Designing a minibinder for ecotin-like protein 2

The target is ecotin-like protein 2 from the Leishmaniinae, a relative of the bacterial protease inhibitor ecotin. The binding site spans strands, loops and a little helix, mixing charged side chains with hydrophobic ones.

Target sequence: MPAGMSDAAGKTLADFKAPYPEPTSQQRRYVIFLDPKGDSKELNDYKVELIPGRVEKVDGTNVYRMGGNIEERTIDGWGYPYYIVTLTTMSGTLMMPLGDAALKRPRFVAMNTKNLYRYNSRLPIVVYMPKDGELRYRIWTVKSTGSGTAKSTKAREM

Starting binder, an 89-residue helical minibinder: NRRRLRRAFEPFRRRFLRRMRGLPLSQQRVLDKLLRQQLAYELDDDAPEDEVFFDDEDFAVLDSGDFQRARRASSRAFAEFIQEFRRRQ

Backbone model:
């Protein structure tokens, strides 16, 4: 894992004392802690991408995307945001695969929208996912925009 | 072996895309993404979202009838590239 992940390793959601909802029986709750970069840099130079999706058995030829959406909510009285993800159905193109690419393998299929959010290290990013989903994220900087070189990270469940 | 495949892929990718320079730019961009997706699948990468992202414009190209010949050409070209790479191992 990147070194920035290790800087946040000791934090838990309980440390923030805010009444984040408990997940329902159909949800898992994920938390992302961001490394501090300084207020000006966080505002101007960084963004966080949330990458919800599901592992599905897919071929190597077609292009797949996961349906769904991300809803932002706020803890009443606190002003702290949290996010609720709905995943619906996977869709894909209809090309006939050939040869070894016809083999379906488990692969992560992401929602096909870029979901970019403010980088704010003062608050956890708290995301409620359906049980069959997986949340990944990555950090974008001015240097990485437009290149597609940023690496994603699996979020931790808490 | 993964590093060697990634190194061999770049000259192949450039040669293939050069042959496709007569297509609309939107189609050329989607062919590039398809080749990179096929490489990621061959490498069995567990973070395919790091390699390519297809937006709504890309899906419109993927769904168009005009694009299907070029798409089949890219799939065949990649299969030939992989066969040749494997013979050299």
């Amino acid at each position: 894992m990147p070194a920035g992940m290790s800087d946040a390793a000791g934090k838990t959601l309980a440390d923030f004392k805010a009444p984040y909802p408990e997940p329902t029986s159909q949800q898992r709750r994920y938390v992302i802690f961001l490394d501090p970069k300084g207020d000006s840099k966080e505002l101007n130079d960084y963004k966080v991408e949330l990458i919800p999706g599901r592992v599905e058995k897919v071929d190597g030829t077609n292009v797949y995307r996961m349906g769904g959406n991300i809803e932002e909510r706020t803890i009443d009285g606190w002003g702290y945001p949290y996010y609720i993800v709905t995943l619906t159905t996977m869709s894909g193109t209809l090309m006939m695969p050939l040869g070894d690419a016809a083999l379906k393998r488990p692969r992560f299929v992401a929602m096909n929208t870029k979901n970019l959010y403010r980088y704010n290290s003062r608050l956890p990013i708290v995301v409620y996912m359906p049980k069959d989903g997986e949340l990944r994220y990555r950090i974008w900087t001015v240097k990485s925009t437009g290149s597609g070189t940023a690496k994603s990270t699996k979020a931790r469940e808490m | 072996n993964r590093r060697r495949l990634r190194r061999a892929f770049e000259p192949f990718r450039r040669r293939f895309l050069r042959r496709m320079r007569g297509l609309p730019l939107s189609q050329q961009r989607v062919l590039d993404k398809l080749l990179r997706q096929q490489l990621a699948y061959e490498l069995d990468d567990d973070a395919p979202e790091d390699e390519v992202f297809f937006d709504d414009e890309d899906f419109a190209v993927l769904d168009s009838g005009d694009f299907q010949r070029a798409r089949r050409a890219s799939s065949r070209a990649f299969a030939e590239f992989i066969q040749e790479f494997r013979r050299r191992q």

All structures here are computed, and each outcome reflects a predicted interface score, not a measured affinity. Each candidate adds mutations to the parent sequence, the best binder so far, and is compared with it.

What do Q37R in the second helix and F54Y in the long loop after it do?

Result: a large predicted loss. Binder Arg37 keeps the hydrogen bond to the backbone of target Asn62 and adds one to Gly60. Binder Tyr54 rests on target Val63, as the phenylalanine does. These contacts do not explain the drop.

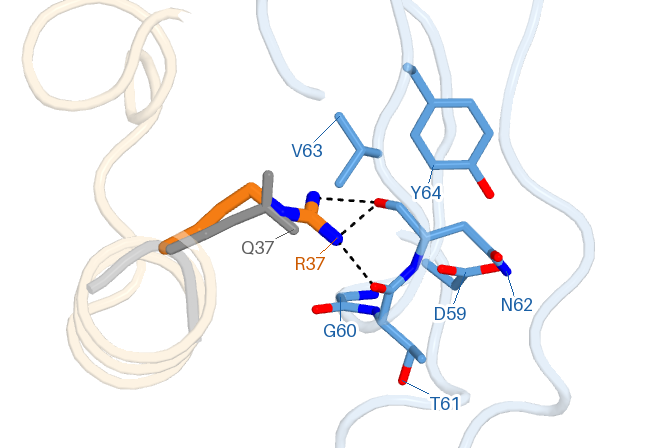
Q37R near target Gly60, Asn62 and Val63, with the old side chain gray, the new one orange and target residues blue. The close-ups each come from a single predicted structure, whose polar contacts are dashed; only those that persist from model to model count as bonds in the text.

How does the binder take A40G in the second helix, D50A in the loop and D56W in the third helix?

Result: it is predicted to bind far worse. Removing binder Asp50 costs a salt bridge to target Arg138 and hydrogen bonds to Ser152. Replacing binder Asp56 costs its bonds to target Arg65 and Asn112, which tryptophan only grazes. Glycine may also loosen the helix.

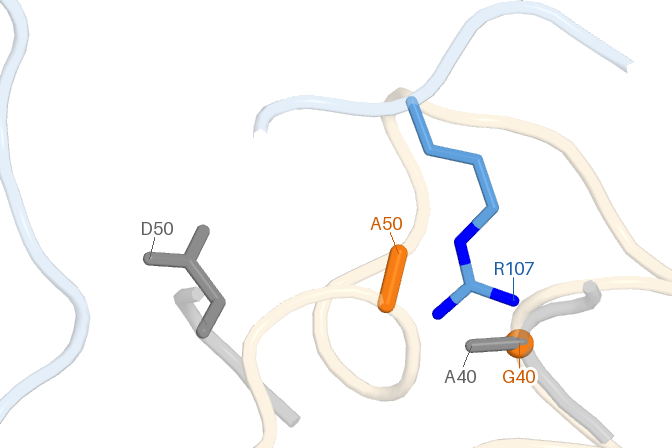
D50A and A40G with target Arg107, the old binder overlaid on the new pose.

What about A40K, D56S and, in the fourth helix, R71S?

Result: this candidate is far inferior by the score. Binder Lys40 and Ser56 find no lasting partner. Binder Arg71 hydrogen-bonds to target Thr93 and the backbone of Thr61, whereas the short serine keeps only a contact with Met95. Lost reach is a plausible contributor.

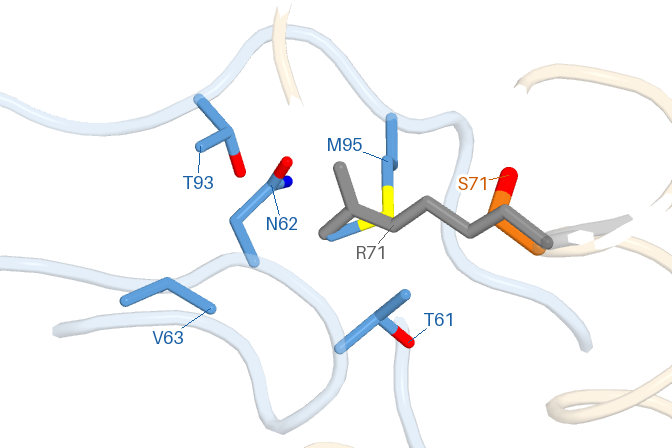
R71S near target Thr61, Thr93 and Met95.

What happens when D45M and E49T remove two acids from the loop?

Result: predicted binding is about the same. Binder residue 45 loses its backbone bond to target Arg107. Binder Thr49 touches target Ala110 but gives up the glutamate's many contacts, including a salt bridge to Arg136. A well-connected residue can apparently be dispensable.

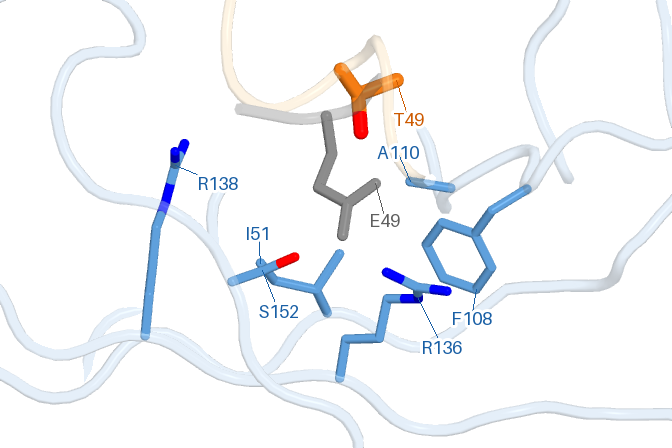
E49T near target Phe108, Ala110 and Arg136.

Can other hydrophobic side chains stand in, with F53I and F54L in the loop and F59M in the third helix?

Result: the candidate is a much poorer predicted binder. Binder residues 54 and 59 keep their partners around target Val63, while residue 53 moves from target Asn112, Thr113 and Lys114 to Ile51 and Ala110. Broad, flat rings may fit this surface more closely.

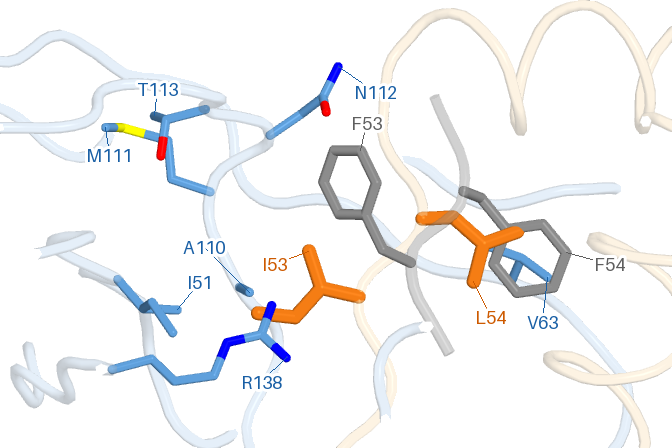
F53I and F54L near target Ile51, Val63, Ala110 and Asn112.

What follows from L17M in the first helix and E51F in the loop?

Result: a predicted gain, and this candidate becomes the parent sequence. Binder residue 17 has no stable target contact in either form. Binder Glu51 has none either, but Phe51 settles on target Phe108 and Ala110, probably shielding a hydrophobic patch from water. Binder Asp46 gains contacts with target Arg107 and Phe108, though binder Asp56 loses its salt bridge.

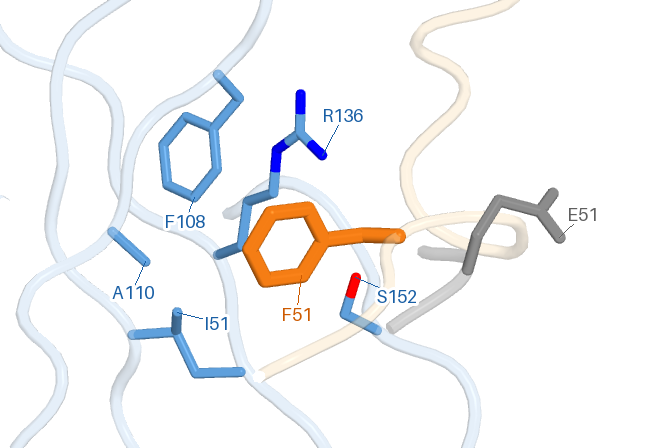
E51F near target Phe108 and Ala110, the old binder overlaid on the new pose.

How does Q38L in the second helix fare alongside F51E?

Result: the pair is expected to reduce affinity. Binder Leu38 only brushes the target, and the restored Glu51 again lacks a partner. Met17 is still present, which points to the ring as the likelier source of the earlier gain, although neither mutation is isolated.

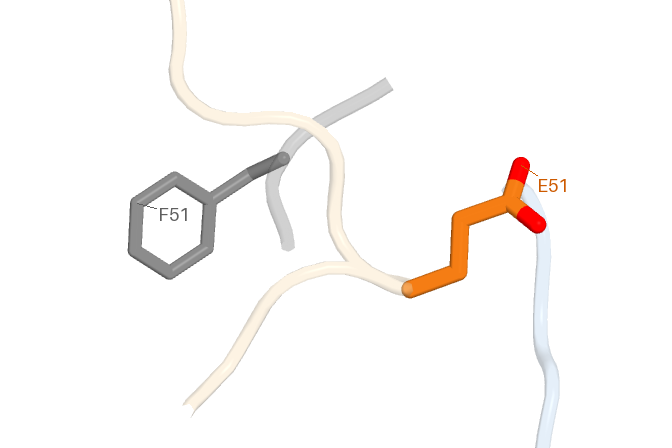
F51E with the old binder overlaid on the new pose and no target residue near enough to draw.

What is the effect of E49D, F53H and R71Q?

Result: a large predicted loss. In the parent sequence, binder Phe53 now lies against target Ile51, Ala110, Asn112 and Arg138; the smaller, more polar histidine hardly makes contact. Binder Gln71 lacks the arginine's hydrogen bonds, and Asp49 draws back from target Lys151.

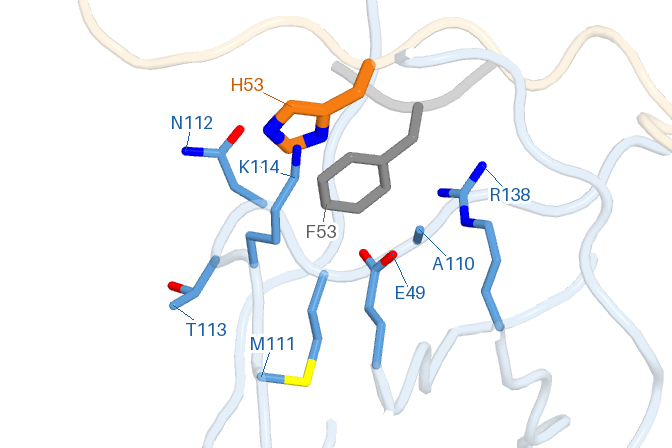
F53H near target Ala110, Asn112 and Arg138.

And D44K and F54L in the loop, with R86K in the fourth helix?

Result: the candidate is predicted to bind much worse. Each mutated residue keeps its target partner: Arg105, Val63 and Asp100, respectively. Binder Lys44 may be repelled by the arginines nearby, and the ring at 54 is gone again, but the contacts give no clear cause.

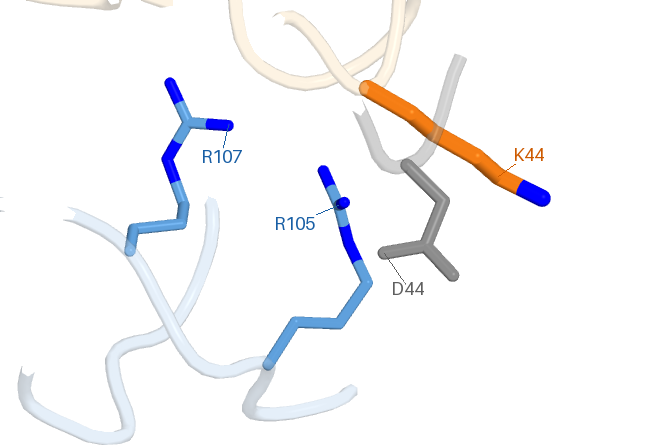
D44K near target Arg105 and Arg107.

How do F53Q and F59K compare with the parent sequence?

Result: they are far inferior by the score. Binder Gln53 only skims the surface. Binder Lys59 hydrogen-bonds to target Asn112, but stops packing on Val63 and brings a positive charge close to Arg65. The new bonds seemingly cannot repay those costs.

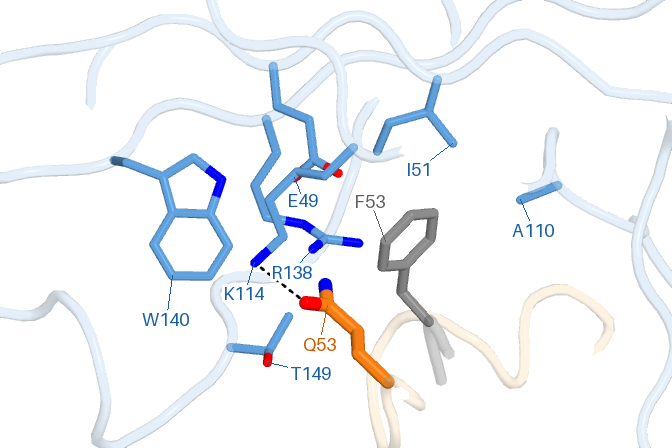
F53Q near target Ile51, Ala110 and Arg138.

What comes of Y41S in the second helix together with F53E?

Result: a large predicted loss, with no reliable bound arrangement from which to read new contacts. In the parent sequence, binder Tyr41 nestles among target Asp59, Gly60, Ala101 and Arg105 and hydrogen-bonds to the backbone of Asp100 and Leu103. Removing both rings probably takes away two anchors at once.

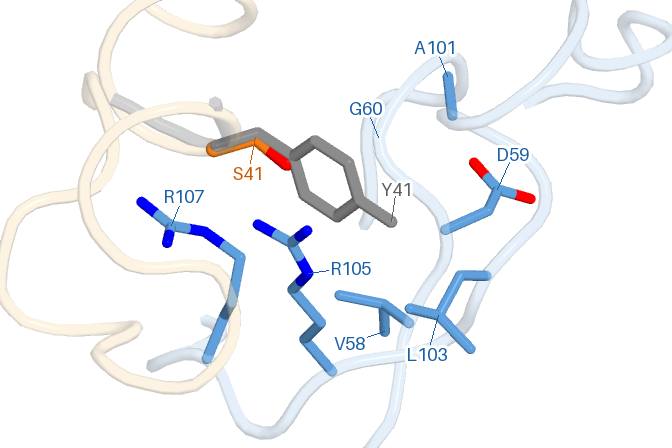
Y41S near target Asp59, Gly60, Ala101 and Arg105, the variant overlaid on the earlier pose.

How does the loop respond to F51L with F53Q?

Result: this is a poorer predicted binder. Binder Leu51 leaves target Phe108 and Ala110, so hydrophobicity alone may not hold that patch. Binder Gln53 trades the ring's packing for a hydrogen bond to target Arg138.

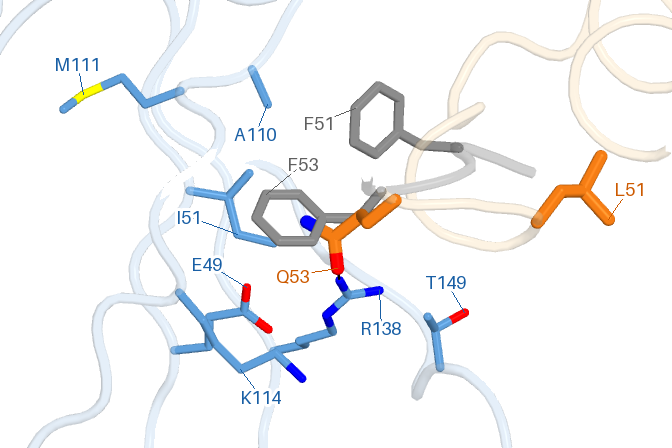
F53Q and F51L near target Ile51, Ala110, Arg138 and Thr149.

What do F53Y, D63R in the third helix and R71L bring?

Result: they are expected to reduce affinity sharply. Binder Tyr53 hydrogen-bonds to target Glu49 and leaves the phenylalanine's seat, perhaps drawn away by its hydroxyl. Binder Arg63 sits near the like-charged target Arg65, and binder Leu71 cannot hydrogen-bond through its side chain. Any of these could contribute.

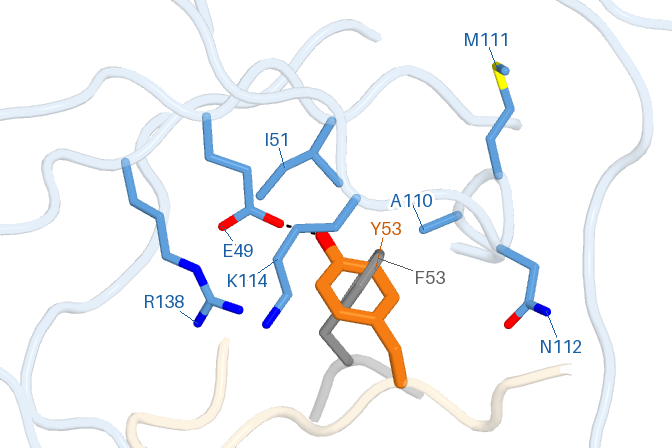
F53Y near target Glu49, Ile51, Ala110 and Lys114.

What about Y41H, with A47D in the loop and S75D in the fourth helix?

Result: the candidate is predicted to bind better and becomes the parent sequence. Binder His41 keeps the tyrosine's packing partners and hydrogen-bonds to the backbone of target Gly60 in place of Asp100. The new aspartates make little or no contact, though their charge may suit the many basic residues of the site. Binder Glu49 gains a salt bridge to target Lys151, and binder Ala79 meets target Leu98. No mutation can be credited alone.

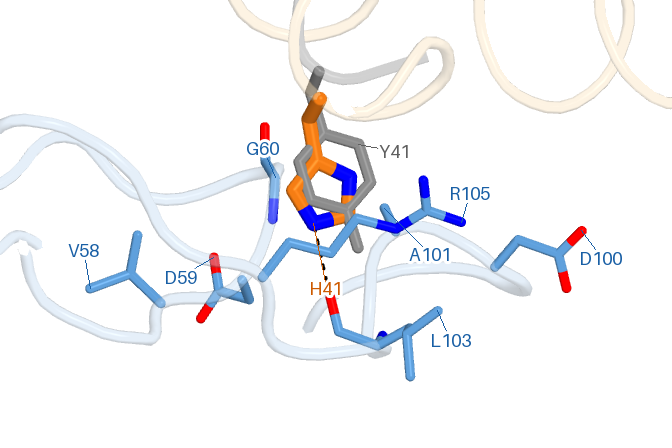
Y41H near target Asp59, Gly60, Leu103 and Arg105.

What changes with L43T in the second helix, F51Y and D56P?

Result: the score is essentially level, so the parent sequence stays. Binder Tyr51 still covers target Phe108 and Ala110 and adds a hydrogen bond to the latter's backbone. Binder Pro56 loses the bond to target Asn112, and Thr43 makes no lasting contact. Small gains and losses may cancel.

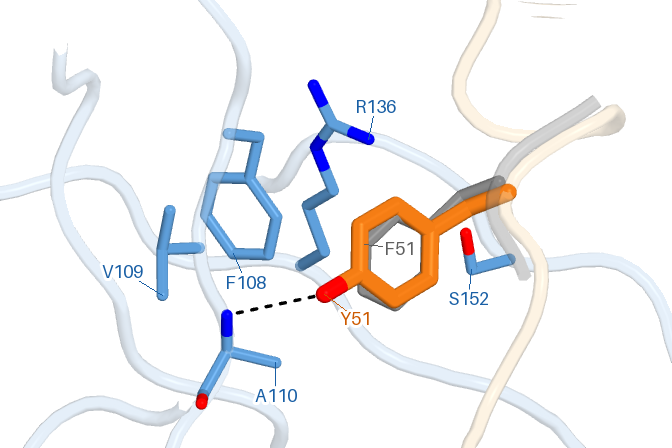
F51Y near target Phe108 and Ala110.

The best design overall carries L17M, Y41H, A47D, E51F and S75D. It is a better predicted binder than the start, with a confidently modelled interface.

Final sequence: NRRRLRRAFEPFRRRFMRRMRGLPLSQQRVLDKLLRQQLAHELDDDDPEDFVFFDDEDFAVLDSGDFQRARRASDRAFAEFIQEFRRRQ

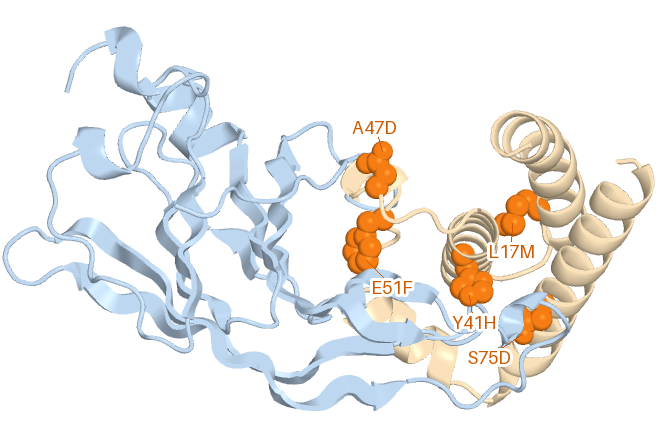
The final complex, with the target pale blue, the binder pale orange and side chains that differ from the start as orange spheres.

What does this target want? Most evidence comes from combined mutations, but the predictions favor a set of rings. Binder position 41 suits histidine or tyrosine beside target Gly60 and Arg105, and position 51 suits phenylalanine or tyrosine over target Phe108 and Ala110. Phenylalanine is favored at binder position 53, against target Ile51 and Asn112, and at 54 and 59, on target Val63. Binder position 71 favors arginine, which can reach target Thr61 and Thr93.

Binder positions 45, 49 and 56 appear more tolerant. The predictions argue against swapping the rings for small or aliphatic side chains, against polar replacements at binder positions 53 and 59, and against new positive charges beside target Arg65 or Arg105.